# Fitting a helical minibinder to an Aeromonas tryptophan-rich protein

How do helices grip a surface of strands and loops where aromatic rings and aliphatic side chains lie beside charged groups? Covering nonpolar atoms can drive binding, but stripping water from a charge carries a cost. This site on the tryptophan-rich protein from Aeromonas poses that problem.

Target sequence, possibly one domain of the protein: MYPSDTLLFTKWTRVAGADDTHYFLVVACERNGAGDLAKVTLQDIEDLSEQEVDCHELEESQHWFAGWR

Starting 77-residue minibinder: MTEKQRLIKRYIMKALNTILDKMMNGEKLDTLDDFDALMEELKKEMGVSSKLEKEAFESAKKRARKLFIKRLAAKAQ

Structure prediction before any mutation:
Amino acid sequence: MYPSDTLLFTKWTRVAGADDTHYFLVVACERNGAGDLAKVTLQDIEDLSEQEVDCHELEESQHWFAGWR
Amino acid sequence: MTEKQRLIKRYIMKALNTILDKMMNGEKLDTLDDFDALMEELKKEMGVSSKLEKEAFESAKKRARKLFIKRLAAKAQ
């Protein structure tokens, strides 16, 4: 659980496989009509590509980890 | 992964950490001159000296600069 309602500029690691580890920075956040954080845009710090990820997935996925580890 | 690629990754992560720490602490980091000065200090701090290290650091700085410019644009609106 994160100490604030915003994930902007937080650091993330995605592990897709044994040798497939990538590092990301949250560069945008999207809130729903209730004001809850719904989606974030993660930027790969190496190639600068961006992807949208559901906030639920960040919290519950076995592939997303908080921090650059 | 090549040694150069490993150095680039290490330098990018350190550069972004440094930038984010200053921004979170409310320190002045509003211009490209501020960014350039910060990167020169980081270069010294990390002991960048060899040709390979210098090349890797320049590559990392270019990528960190792109993110910094994107953040400046977002800050302006």
């Amino acid at each position: 659980m994160y100490p604030s309602d915003t994930l902007l500029f937080t650091k993330w690691t995605r592990v897709a496989g044994a040798d497939d580890t990538h590092y990301f920075l949250v560069v945008a956040c999207e809130r729903n009509g209730a004001g809850d954080l719904a989606k974030v845009t993660l930027q790969d710090i190496e190639d600068l590509s961006e992807q949208e990820v559901d906030c639920h997935e960040l919290e519950e996925s076995q592939h997303w980890f908080a921090g650059w580890r | 992964m090549t040694e150069k690629q490993r150095l680039i990754k290490r330098y990018i992560m350190k550069a972004l950490n440094t930038i984010l720490d200053k921004m979170m602490n409310g320190e002045k980091l509003d211009t490209l001159d501020d960014f350039d000065a910060l990167m020169e200090e980081l270069k010294k701090e990390m002991g960048v000296s060899s040709k390979l290290e210098k090349e890797a650091f320049e590559s990392a700085k270019k990528r960190a600069r792109k993110l910094f410019i994107k953040r400046l644009a977002a800050k302006a609106q």

All structures and binding effects here are computed, not measured. The binder meets the target through helices 1 and 3. Each design carries mutations to the incumbent, the best binder so far, and is compared with it.

## L16F

Q: True or false: L16F costs the binder some binding.

A: True, predicted binding falls. In helix 1, L16 rests against the target's I45 and W68, whereas the phenylalanine variant cannot be placed reliably. The ring may be too bulky for that space.

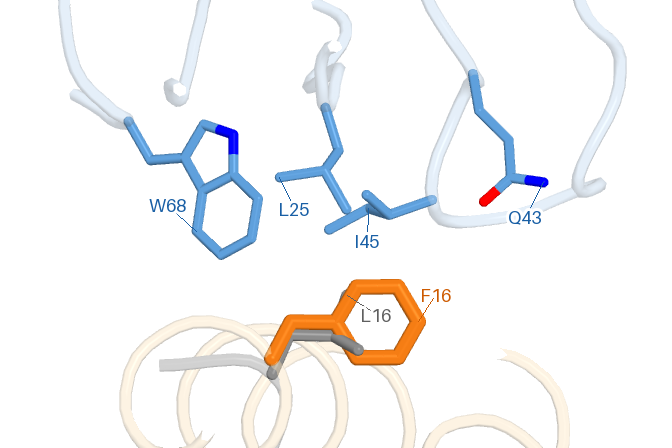
L16F beside target L25, Q43, I45 and W68, with the old side chain gray, the new one orange and target residues blue. Each close-up shows one of several predicted models, with close polar atoms joined by dashes; a bond that most other predictions lack is treated as absent in the text.

## L20Y

Q: How would you characterise the impact of L20Y on the bound state?

A: The modelled complex is destabilised. Farther along helix 1, L20 contacts target K11 and L25. Tyrosine leaves the binding mode uncertain, perhaps because its hydroxyl-tipped ring is hard to accommodate.

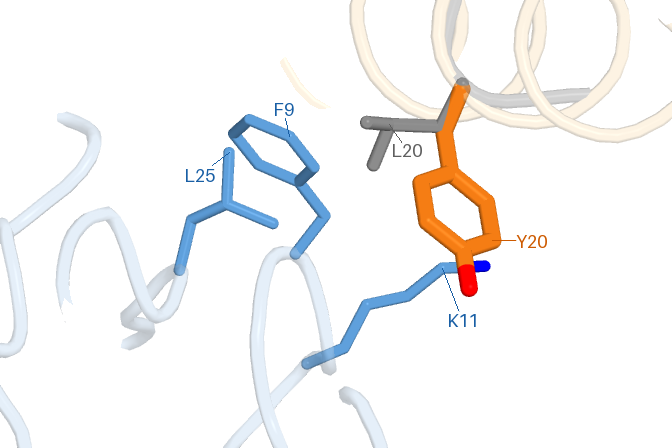
L20Y overlaid on the incumbent's pose, with target F9, K11 and L25.

## N17W and L67W

Q: Is N17W with L67W worth synthesizing for tighter binding?

A: No, it is predicted to bind worse. Binder N17 hydrogen-bonds to target K11 and touches W68, while L67 in helix 3 meets target L25. No dependable pose emerges with the tryptophans, and either could be crowding the interface.

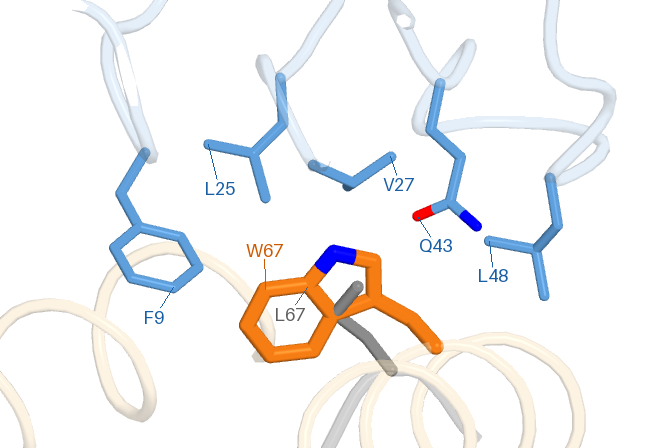
L67W near target F9, L25, V27, Q43 and L48.

## M24E and K66V

Q: What is your verdict on M24E with K66V: a help, a hindrance, or neither?

A: A large help, by prediction, and both mutations enter the incumbent. Binder position 24 has no stable target contact before or after. In helix 3, valine keeps lysine's contact with target L48, and binder K70 gains packing against target Q43. A compact nonpolar group plausibly suits L48, but neither mutation can be credited alone.

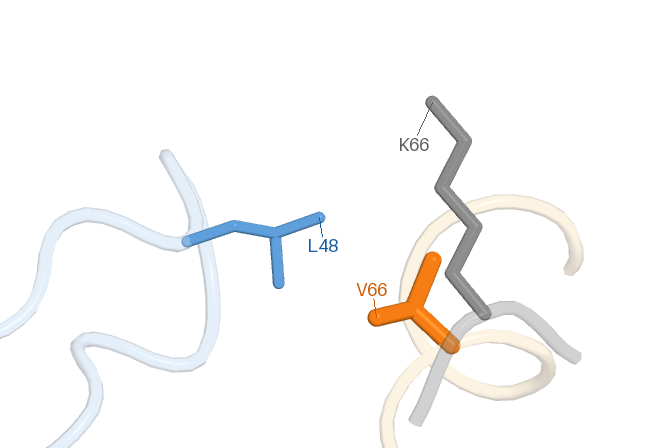
K66V beside target L48.

## V66L

Q: True or false: V66L weakens binding.

A: True, the computed binding is weaker, so valine stays. Leucine only grazes target L48, and binder K70 loses its packing on target Q43. Valine branches closer to the backbone, which may put its bulk where L48 can meet it.

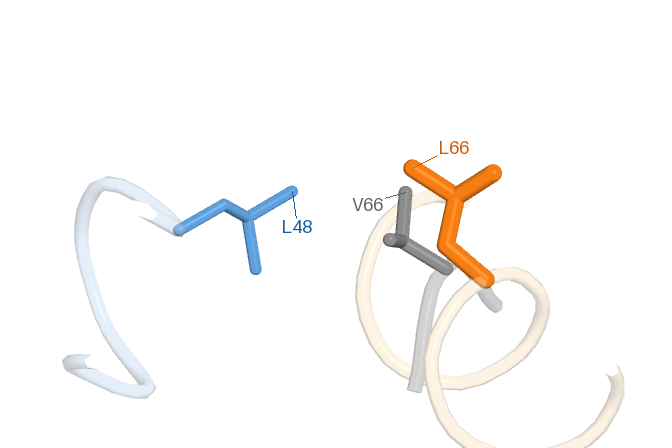
V66L beside target L48.

## K9R

Q: What does K9R do to the bound state?

A: It stabilises the predicted complex and is carried forward. This helix 1 position retains its packing and salt bridge with target E46, while arginine adds packing on target Y23 and a hydrogen bond to the T21 backbone. Binder M13 also reaches target I45. Arginine's broad, flat guanidinium group seems suited to a spot offering both an acid and a ring.

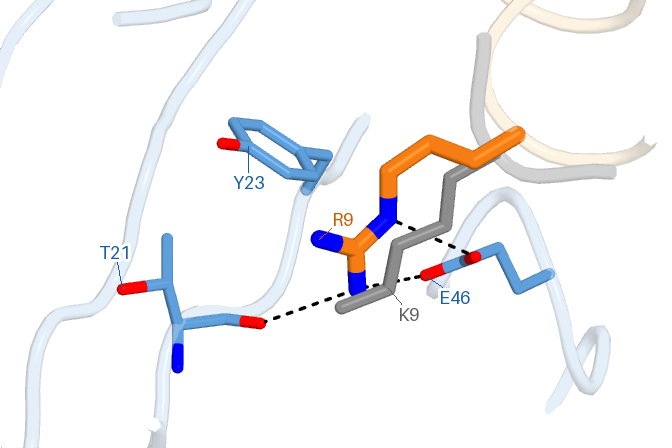
K9R with target T21, Y23 and E46.

## R9H and R71W

Q: If the goal is tighter binding, is R9H with R71W worth making?

A: No, binding is expected to be far worse. The incumbent's R9 pairs with target E46, and its R71, in helix 3, lies on target F9. The variant has no trustworthy placement. Histidine, shorter and mostly neutral, probably forfeits the salt bridge, although tryptophan may share the blame.

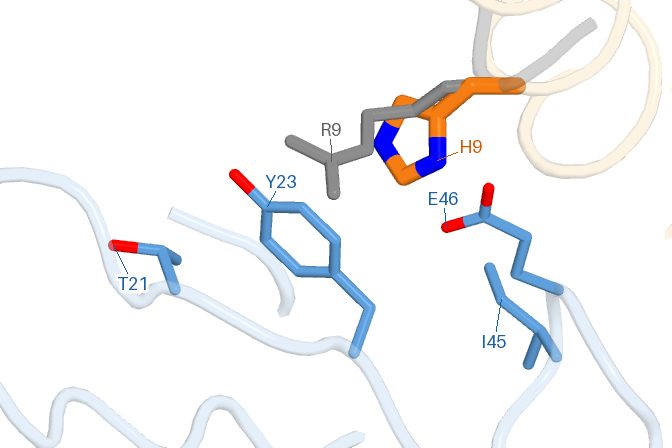
R9H with target T21, Y23, I45 and E46.

## N17V and K70M

Q: Is N17V with K70M a help, a hindrance, or neither?

A: A severe hindrance in the prediction. Binder N17 hydrogen-bonds to target K11. Binder K70 lies along target V27 and Q43, hydrogen-bonds to Q43 and forms a salt bridge with E50. The nonpolar replacements cannot reproduce those polar links, which may explain the uncertain pose, but their effects cannot be separated.

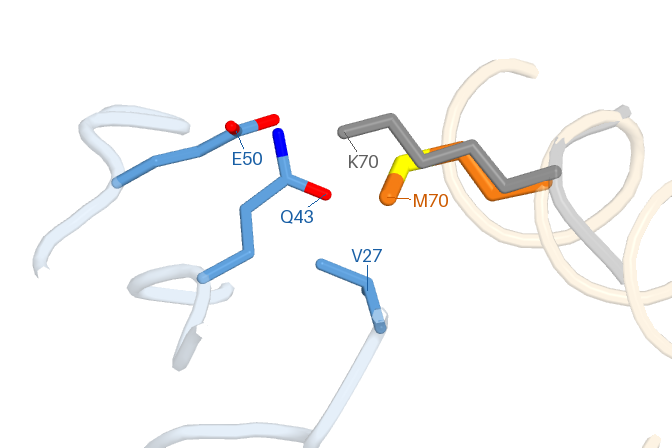
K70M overlaid on the incumbent's pose, with target V27, Q43 and E50.

## R71M

Q: True or false: R71M sacrifices some binding.

A: False, it gains predicted binding and becomes the incumbent. Methionine keeps the contact with target F9 and adds L25. Binder L20 and K75 now meet target F9, and binder A74 meets target L8. The R9 hydrogen bond to target T21 disappears, as does packing of N17 on target W68 and L20 on target L25. An uncharged side chain probably suits this nonpolar patch better.

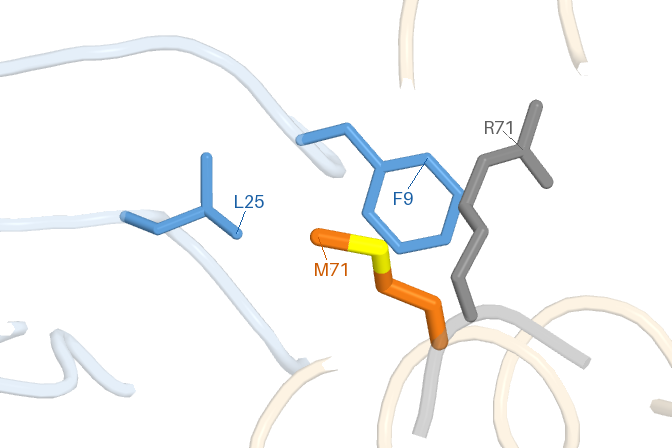
R71M with target F9 and L25.

## M13L and A64S

Q: How do M13L and A64S together affect the bound state?

A: Its computed stability is essentially unaltered, and neither is kept. In helix 1, leucine retains methionine's contacts with target Y23 and W68 but misses I45. Binder position 64 makes no lasting target contact either way. Gains and losses elsewhere may cancel.

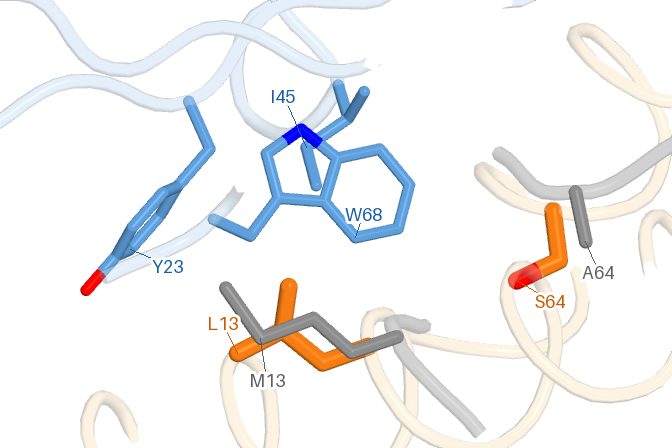
The M13L and A64S design, with target Y23, I45 and W68.

## R9F and N17Q

Q: Does R9F with N17Q merit synthesis as a tighter binder?

A: No, its predicted binding is much weaker, and no clear pose emerges. Phenylalanine cannot replace arginine's salt bridge with target E46, while glutamine's extra length might disrupt the hydrogen bond to target K11. Either or both could matter.

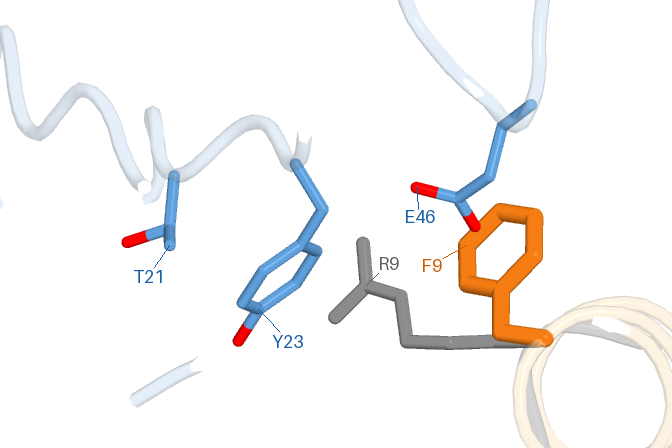
R9F overlaid on the incumbent's pose, with target T21, Y23 and E46.

## L20F

Q: Would you call L20F a help, a hindrance, or neither?

A: Neither, really: modelled binding is similar, and leucine stays. Where leucine now touches only target F9, phenylalanine also reaches K11 and L25. However, binder A74 and K75 lose their respective contacts with target L8 and F9, possibly offsetting the gain.

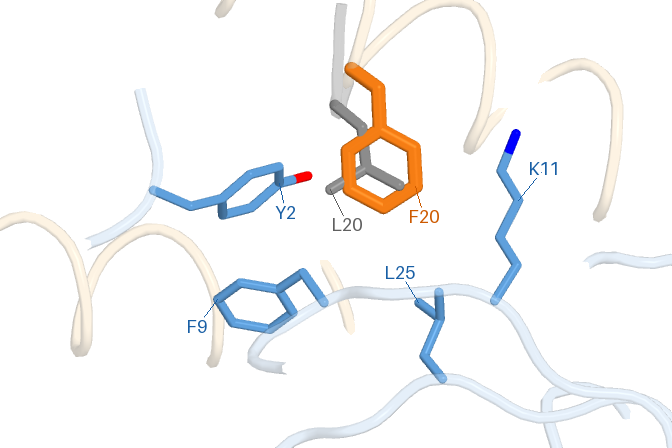
L20F among target Y2, F9, K11 and L25.

## R9W

Q: True or false: R9W loosens the binder's hold.

A: True, and the predicted loss is large. Tryptophan lies against target Y23, I45 and E46 but forms no salt bridge. Despite some added packing elsewhere, binder I12 loses target I45 and E46, and binder L67 loses target L25. This lone mutation suggests that aromatic bulk cannot substitute for the charge pair.

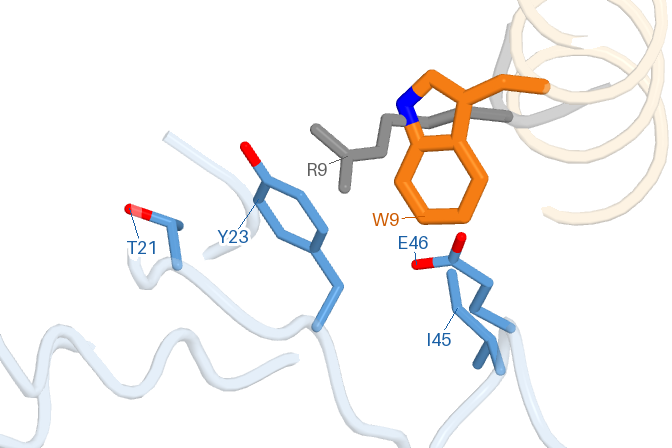
R9W with target T21, Y23, I45 and E46.

## I12V and M71Y

Q: How would you describe the bound state after I12V and M71Y?

A: About as stable as before, by prediction, so the incumbent stands. In helix 1, valine keeps isoleucine's contact with target I45 but not E46. Tyrosine keeps methionine's contact with target F9 but not L25. New contacts, including binder L16 on target L25, may compensate.

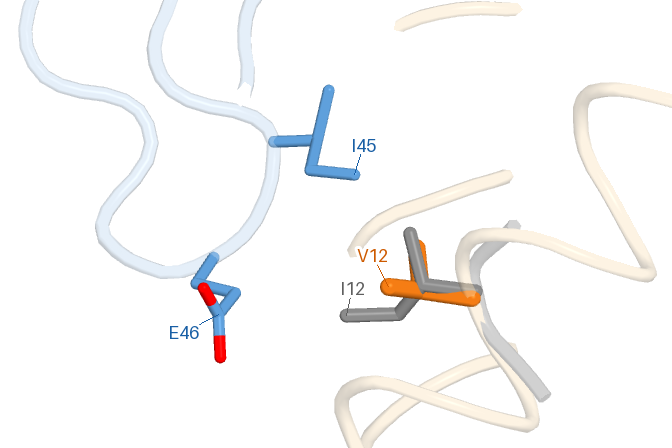
I12V with target I45 and E46.

## M71V

Q: Is M71V worth synthesizing to tighten binding?

A: Probably not; predicted binding looks unchanged, and methionine stays. Valine still meets target F9 but misses L25, while binder L67 shifts from target L25 to L48. Methionine's longer reach therefore appears dispensable.

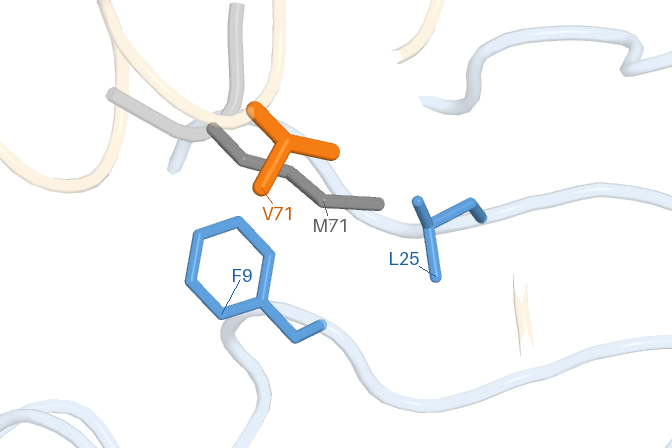
M71V with target F9 and L25.

## V66I

Q: Your verdict on V66I: help, hindrance, or neither?

A: Neither, as computed, so valine is retained. Isoleucine preserves the contact with target L48. Like valine, and unlike leucine, it branches at the beta carbon, supporting the idea that shape matters here.

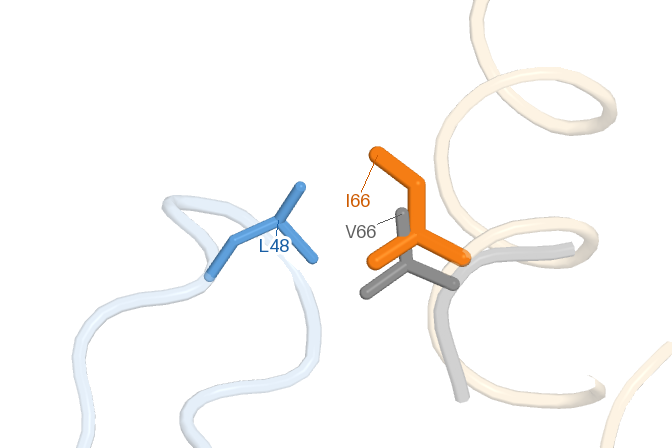
V66I beside target L48.

## What this target wants

The best design carries K9R, M24E, K66V and R71M, and is predicted to bind far better than the start, with a confidently modelled interface.

Final sequence: MTEKQRLIRRYIMKALNTILDKMENGEKLDTLDDFDALMEELKKEMGVSSKLEKEAFESAKKRARVLFIKMLAAKAQ

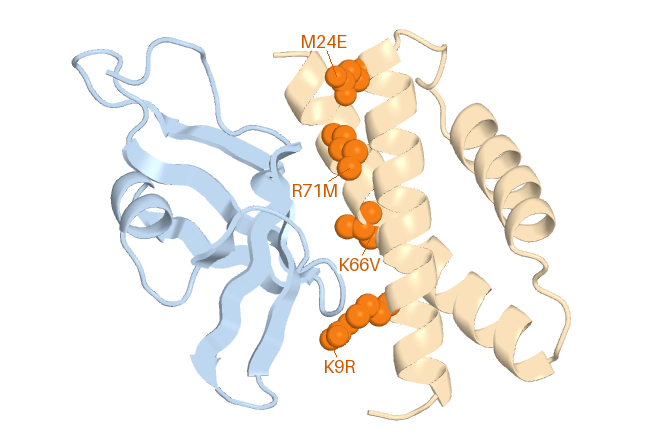
The final complex, with the target pale blue, the binder pale orange and side chains that differ from the start as orange spheres.

The predictions favor nonpolar packing supported by matched charges. On helix 1, they favor arginine at position 9, against target Y23 and E46. Binder I12, M13 and L16 together cover target I45 and W68, N17 hydrogen-bonds to target K11, and either leucine or phenylalanine at 20 meets target F9.

On helix 3, they favor valine or isoleucine at 66 against target L48, and an uncharged residue such as methionine or valine at 71 against target F9. The best design also keeps L67 on target L25, K70 paired with target E50, and an R63 hydrogen bond to the target's E46 backbone, though none is tested alone.

The predictions argue against tryptophan at binder position 9, phenylalanine at 16, tyrosine at 20 and leucine at 66. Replacing N17, L67 or K70 also looks risky, as does histidine or phenylalanine at 9, but that evidence comes only from paired mutations.